# Editing a nanobody against a DUF6883 domain-containing protein

The target was a DUF6883 domain-containing protein from Betaproteobacteria.

Target sequence: MLLPNIERASIDVTKLTGYVLNSTHPEGRHKARVFLSALGVTAADGEWLANTILSSLWKSDALLQNDTNWGAIYRVDMEVVRGHRCAKVRTGWLCTDEMAKLVTCFVIGECNETT

Starting nanobody, numbered sequentially along the chain: QVQLVETGGGLVQPGGSLRLSCTASGFTLSNYNMYWVRQAPGKGLEWLSGIEAGSGDTSYARSVKGRFTISRDNAKNTLYLQMNSLQPDDTAVYFCVKISFNYRLHTSSYYWGQGTQVTVSS

The predicted pose of the binder on its target:
């Protein structure tokens, strides 16, 4: 099934550039290092990564993880390709009645050869 | 100001063809990945096709591959969807879609055209 409110999905690019892709962030640097090694993606690529995630949502299943007072948390795993590199990226989404917002993003592995 | 306007919808008999147009204003269409998405009555959104910025490489959902062709005319700043072998199940509102970036909010999201109705009926 598609992500609830997928048509209203949005990504705050500063959460990518300032945390997930920030090689000097105390906690986010570990995610940034894996994005660099797996895909060659850096903080300069934040908009590219956001646009790639938004494109891939339409081709990926969303899995309910939790219901919270703030909305439902969904997981969407997707393949991300850059040049000759491919990685599996896990995305987490907070879905409310009116929107879906990216809340987490990280590499979980290499692409499967059968995919 | 960014604007996407779809035209070319209408009523067509099963087996017929239509070409949809999506005219872009306020941005250069070939600099962006562009998509066609449809919504059938009482159903969810379905991604159909995309064309890559620059290169023009295309992709298709299995439900339309071989029947639909996405293309663009950069001189007219217009995206097209050629639809052949139409069946009643293709009845829907068809939207062209762009990913937008809001520089004030630093947010990427979707920008949708108004849609054009396609009805396939005997």
């Amino acid at each position: 099934m598609l992500l609830p409110n997928i048509e209203r999905a949005s990504i705050d690019v500063t959460k990518l550039t300032g945390y997930v892709l920030n090689s000097t962030h105390p906690e986010g640097r570990h995610k940034a290092r894996v994005f660099l090694s797996a895909l060659g993606v850096t903080a300069a690529d934040g908009e590219w990564l956001a646009n790639t995630i938004l494109s891939s949502l339409w081709k990926s299943d969303a899995l309910l993880q939790n219901d919270t007072n703030w909305g439902a948390i969904y997981r969407v795993d997707m393949e991300v390709v850059r040049g000759h590199r491919c990685a599996k990226v896990r995305t987490g989404w907070l879905c409310t009645d009116e929107m879906a917002k990216l809340v987490t993003c990280f590499v979980i592995g290499e692409c499967n050869e059968t995919t | 100001q960014v604007q996407l306007v779809e035209t070319g919808g209408g009523l067509v008999q099963p087996g017929g063809s239509l070409r949809l147009s999506c005219t872009a204003s306020g941005f250069t269409l070939s600099n962006y990945n562009m998509y066609w998405v449809r919504q059938a009555p009482g159903k969810g959104l379905e991604w159909l096709s995309g064309i890559e910025a620059g290169s023009g490489d295309t992709s298709y959902a299995r439900s339309v591959k071989g029947r639909f062709t996405i293309s663009r005319d950069n001189a007219k700043n217009t995206l097209y969807l050629q639809m052949n072998s139409l069946q009643p199940d293709d009845t829907a509102v068809y939207f062209c879609v762009k990913i937008s970036f809001n520089y004030r909010l630093h947010t990427s999201s979707y920008y949708w055209g108004q849609g054009t109705q396609v009805t396939v009926s005997s």

Nothing here was measured; the structures and outcomes alike are computed predictions.

## Design 1

Ser108→Thr gave a binder likely on par with the incumbent, the starting nanobody. This CDR3 residue kept its backbone hydrogen bond to target Ile11, but traded a hydrogen bond to target Asn51 for packing against Ala50 and Leu54. Gain and loss may have cancelled, and serine stayed.

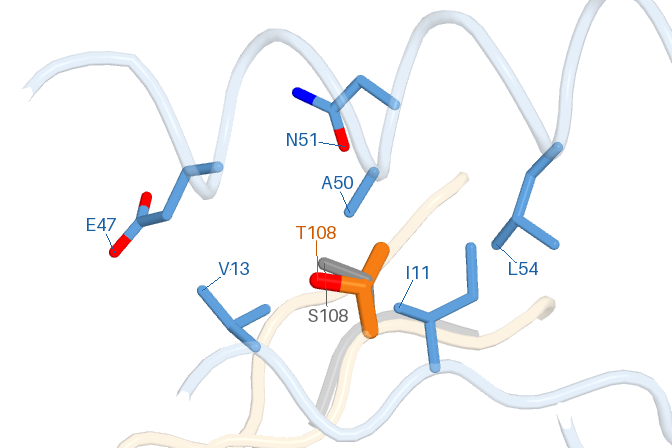
Ser108→Thr, with the old side chain gray, the new one orange, and target residues including Ile11, Ala50, Asn51 and Leu54 blue. Each close-up shows one of several predicted models, with close polar atoms joined by dashes; some don't hold up in repeat predictions, and the text doesn't count them.

## Design 2

The Ser108→Ile variant's predicted affinity was lower than the incumbent's. Isoleucine kept the backbone bond and touched target Val13, Glu47, Ala50 and Leu54, while binder Thr107 reached target Ile11 and Asp12. The added packing apparently could not repay the lost hydrogen bond to target Asn51.

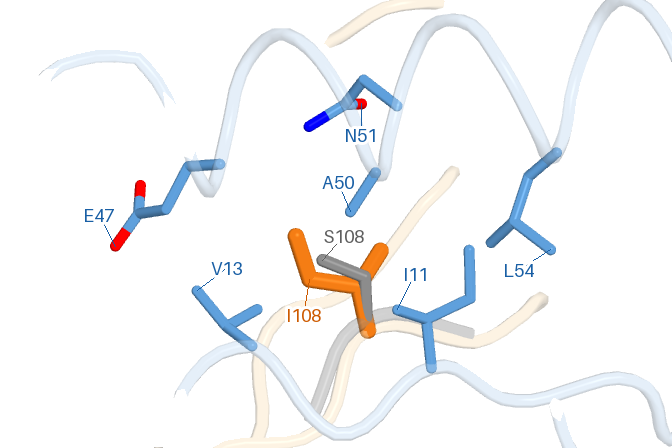
Ser108→Ile beside target Val13, Glu47, Ala50, Asn51 and Leu54.

## Design 3

With Leu29→Ile + Thr58→Ile, predicted binding improved, and both edits were carried forward. Neither position, in CDR1 and CDR2 respectively, engaged the target consistently before or after. Elsewhere, hydrogen bonds appeared from binder Asn33 to target Ser55 and from binder Ser59 to target Lys59. This suggests an indirect adjustment of the loops, attributable to neither edit alone.

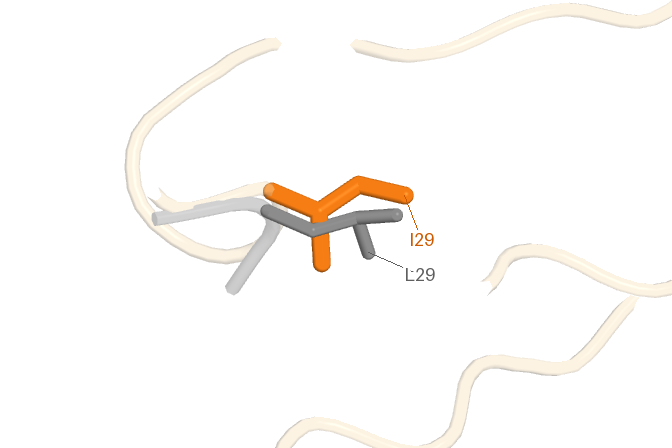
Leu29→Ile, with no target residue near enough to draw.

## Design 4

Ser59→Val + Tyr103→Asp left the modelled hold far looser than the incumbent's, with no reliable placement of the nanobody. Valine lacks the hydroxyl with which binder Ser59 could bond to target Lys59. Binder Tyr103, in CDR3, had made no lasting contact, but a new charge there may also have hurt.

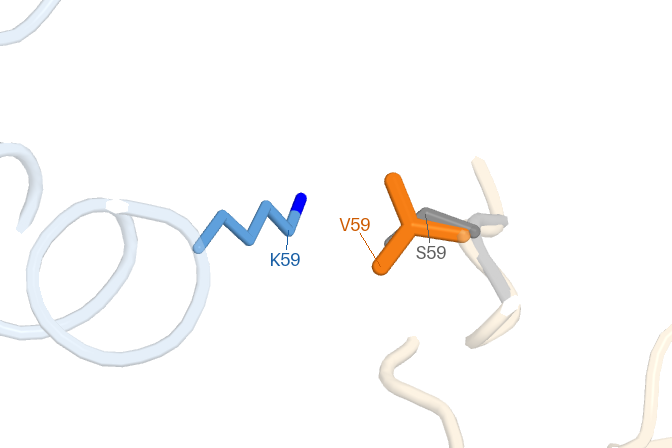
Ser59→Val near target Lys59, with the variant overlaid on the incumbent's pose.

## Design 5

Computed affinity following Ser108→Leu turned out lower. The backbone bond to target Ile11 survived, and leucine lay against target Ala50, Asn51 and Leu54, but no longer hydrogen-bonded to Asn51. As with isoleucine, hydrophobic bulk seemed a poor substitute for a small hydroxyl-bearing side chain.

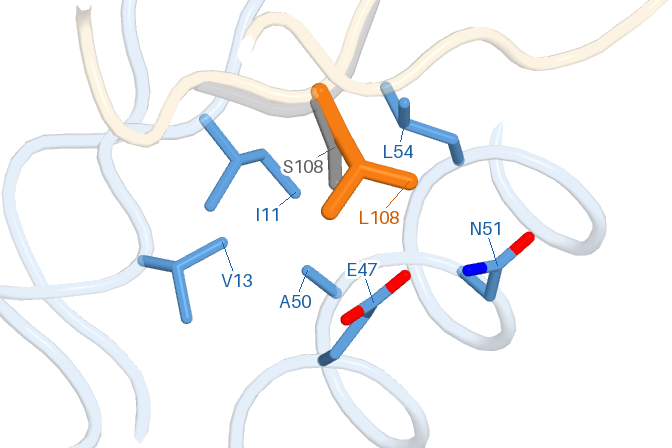
Ser108→Leu beside target Ile11, Ala50, Asn51 and Leu54.

## Design 6

Asn33→Leu + Tyr103→Asn likely made a far poorer binder than the incumbent. In CDR1, leucine only grazed target Ser55, where asparagine had formed a hydrogen bond. Binder position 103 remained without a persistent partner. The lost bond is a plausible contributor, though the edits' effects cannot be separated.

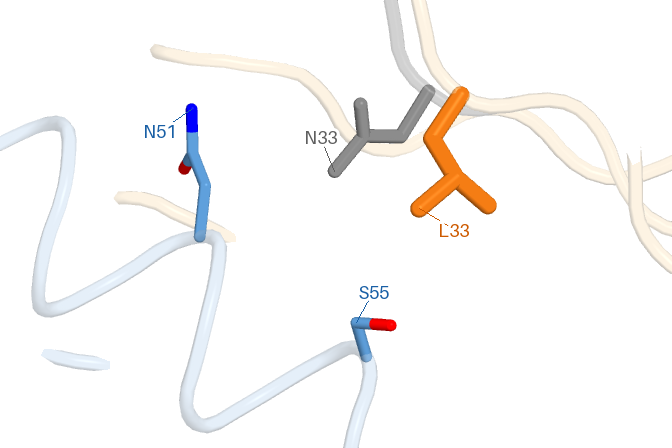
Asn33→Leu near target Asn51 and Ser55.

## Design 7

The Ser108→Ile + Tyr110→Ala variant's expected affinity was far below the incumbent's, and its pose was uncertain. Tyr110, in CDR3, had rested against target Glu7, Leu54 and Trp58, hydrogen-bonding to Trp58 and the Leu54 backbone. Alanine has neither ring nor hydroxyl, which probably compounded the cost seen earlier for isoleucine.

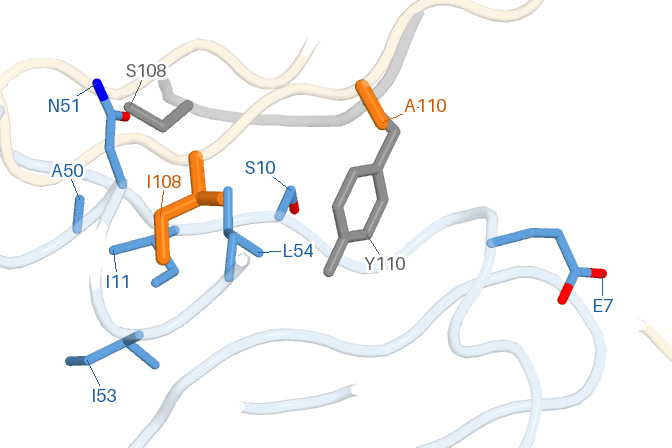
Ser108→Ile + Tyr110→Ala overlaid on the incumbent's pose, near target Glu7, Ile11, Asn51 and Leu54.

## Design 8

With Ser108→Ala + Tyr110→Lys, predicted binding deteriorated sharply, and no trustworthy arrangement emerged. Alanine removed the hydroxyl facing target Asn51, while a flexible, charged lysine presumably could not reproduce tyrosine's fit against target Leu54 and Trp58.

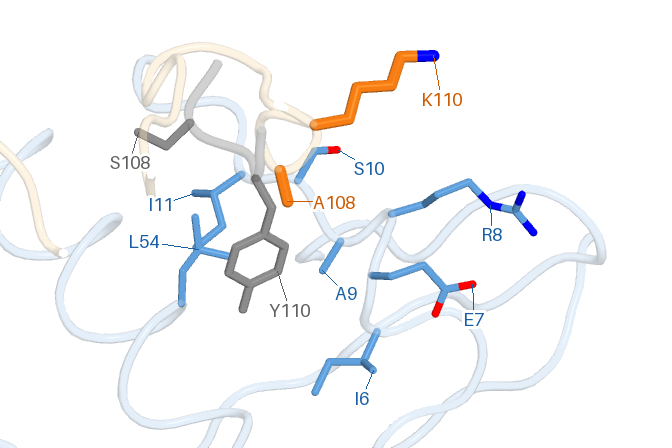
Ser108→Ala + Tyr110→Lys overlaid on the incumbent's pose, near target Glu7, Ile11 and Leu54.

## Design 9

Ser109→Gly + Tyr110→Gly loosened the modelled grip relative to the incumbent. The nanobody sat differently: its residue 109 left target Ser10 and merely brushed Glu7 and Trp58, while its residue 110 kept only a faint touch on target Glu7. Besides removing side chains, adjacent glycines may have made CDR3 too flexible.

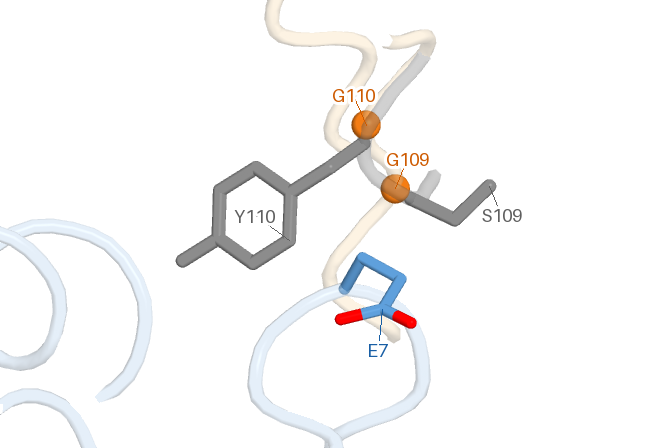
Ser109→Gly + Tyr110→Gly near target Glu7, with the incumbent overlaid on the new pose.

## Design 10

Predicted affinity after Ser59→Arg + Ile99→Gln came out far lower, without a dependable pose. Arginine put a positive charge where serine had bonded to target Lys59, inviting repulsion. Glutamine made polar a CDR3 side chain that had leaned on target Asn51 and Leu54. Either or both could have been responsible.

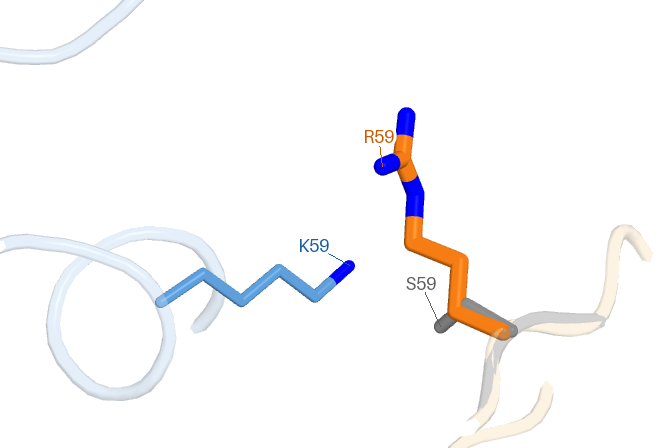
Ser59→Arg near target Lys59, overlaid on the incumbent's pose.

## Design 11

Phe101→Tyr + Tyr110→Gly likely gave a poorer binder than the incumbent. The pose shifted, moving CDR3 residue 101 from target Val13 and Glu47 to Leu54 and Ser55. Binder Gly110 and Leu45 formed backbone bonds with target Glu7 and Leu2 respectively, but binder Asn33 and Tyr35 lost their hydrogen bonds to target Ser55. Removing the ring at 110 may have let the nanobody slide.

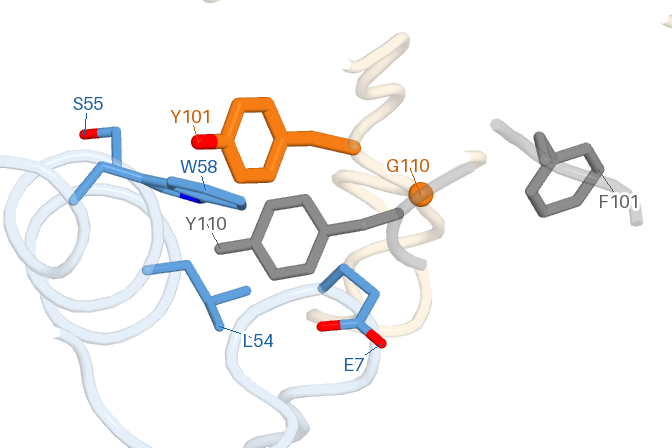
Phe101→Tyr + Tyr110→Gly near target Glu7, Leu54, Ser55 and Trp58, with the incumbent overlaid on the new pose.

## Design 12

The Asn33→Gln variant's computed affinity was far lower than the incumbent's, and the nanobody could not be placed with confidence. Glutamine retains the amide of asparagine, which had bonded to target Ser55, but extends it by a methylene. There may have been too little room for that length.

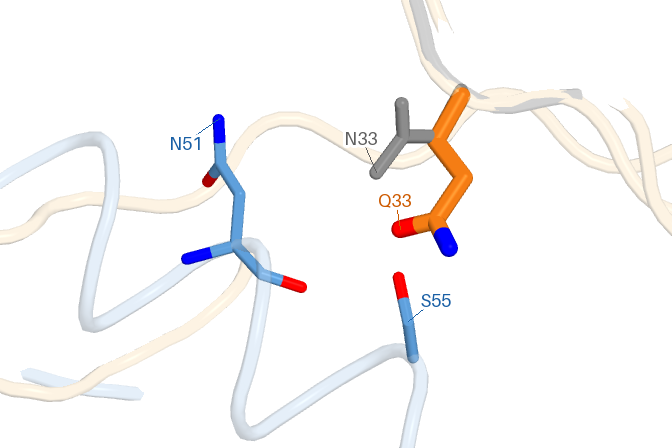
Asn33→Gln near target Asn51 and Ser55, overlaid on the incumbent's pose.

## Design 13

With Asn33→Ser, predicted binding improved, making this the incumbent. Serine gave up the bond to target Ser55 and had no regular target partner. Instead, binder Glu52 hydrogen-bonded to that residue and binder Ile99 settled against it. Small size at position 33 thus seemed more valuable than a direct bond, consistent with the leucine and glutamine results.

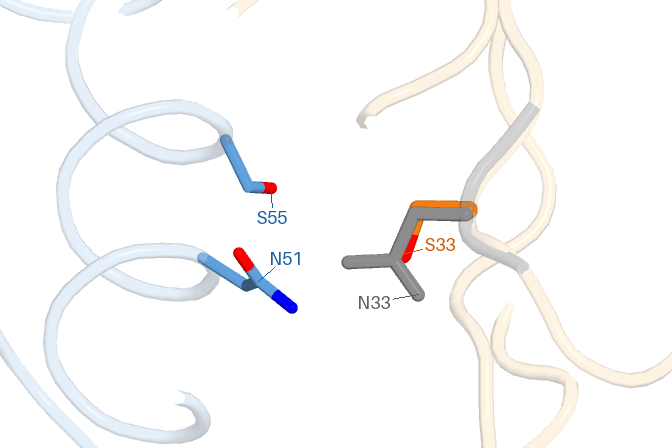
Asn33→Ser near target Asn51 and Ser55.

## Design 14

Glu52→Arg + Ser108→Asn left the predicted hold far looser and the pose unresolved. Arginine reversed the charge of the CDR2 residue that had bonded to target Ser55, and asparagine enlarged the side chain facing target Asn51. Both polar contacts may have been disrupted.

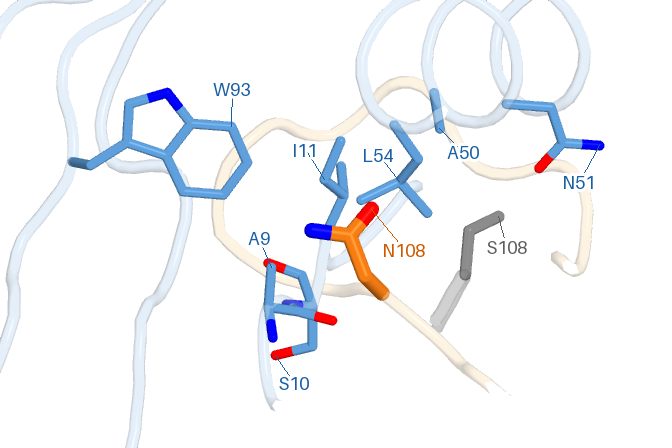
Ser108→Asn near target Ile11, Asn51 and Leu54, overlaid on the incumbent's pose.

## Design 15

Modelled affinity following Tyr35→Ile + Phe101→His turned out higher, and both edits were kept. CDR1 residue 35 exchanged its hydrogen bond and packing with target Ser55 for a hydrophobic contact with Trp58. Histidine preserved phenylalanine's contacts with target Val13 and Glu47, its polar ring perhaps better suiting the carboxylate. Binder Tyr103 also came to rest against target Glu47 and hydrogen-bonded to it. Neither edit was tested alone.

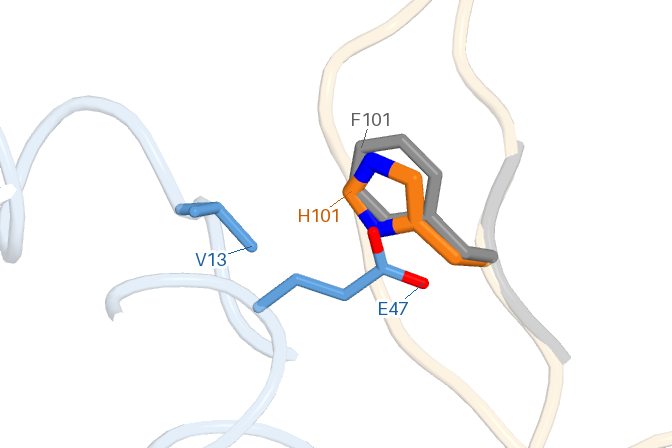
Phe101→His beside target Val13 and Glu47.

## Design 16

Ser108→Thr + Tyr110→Ala likely produced a far poorer binder than the incumbent. In an altered pose, binder Thr108 paired its backbone with target Ala9 instead of Ile11 and reached Glu7 and Trp58. Binder Ala110 touched only target Trp58. Since threonine had been tolerated in the starting nanobody, the missing tyrosine is the likelier cause.

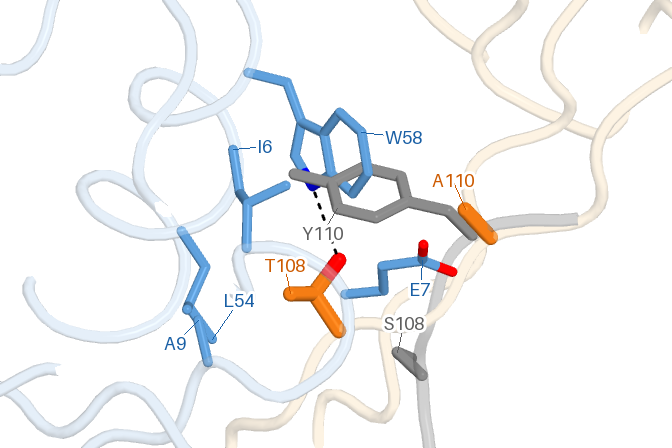
Ser108→Thr + Tyr110→Ala near target Glu7, Ala9 and Trp58, with the incumbent overlaid on the new pose.

## Design 17

The Tyr110→Arg variant's expected affinity was far below the incumbent's. The nanobody docked differently, and arginine retained none of tyrosine's contacts with target Glu7, Leu54 or Trp58. This edit isolated position 110, suggesting that a long cation cannot stand in for the phenol ring, even near a glutamate.

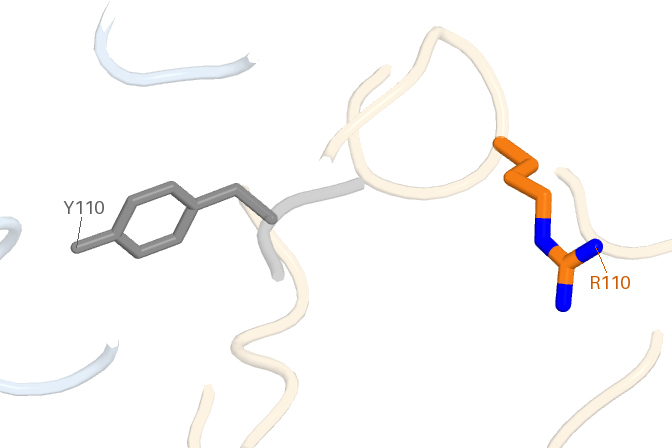
Tyr110→Arg, with the incumbent overlaid on the new pose and no target residue near enough to draw.

## What the predictions favor

Design 15 was the best overall, predicted to bind far better than the start. It carried Leu29→Ile + Asn33→Ser + Tyr35→Ile + Thr58→Ile + Phe101→His.

Final sequence: QVQLVETGGGLVQPGGSLRLSCTASGFTISNYSMIWVRQAPGKGLEWLSGIEAGSGDISYARSVKGRFTISRDNAKNTLYLQMNSLQPDDTAVYFCVKISHNYRLHTSSYYWGQGTQVTVSS

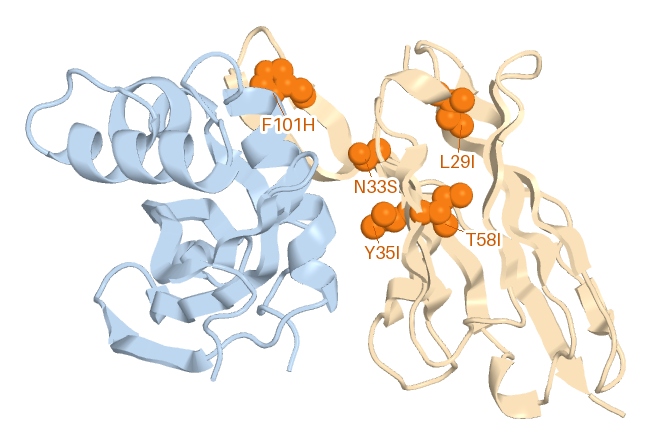
The final complex, with the target pale blue, the binder pale orange, and side chains that differ from the start as orange spheres.

In this confidently modelled interface, target Trp58 was surrounded by binder Ile35, Val37, Leu45, Trp47, Tyr110 and Trp112. Binder His106 and Ser108 made backbone bonds with target Val13 and Ile11 respectively, while binder Ile99 covered target Asn51, Leu54 and Ser55.

The predictions favor preserving that hydrophobic cluster and backbone pairing, above all with tyrosine at binder position 110: every design replacing it fared worse. They also favor a small hydroxyl-bearing residue at binder position 108 and a small side chain at 33. On the weaker evidence of paired edits, they favor binder Ile35 and Ile99 for packing, binder Ser59 opposite target Lys59, and binder His101 and Tyr103 beside target Glu47. On the binder, they argue against added bulk at 33 or 108, arginine at 52 or 59, and small or positively charged replacements at 110.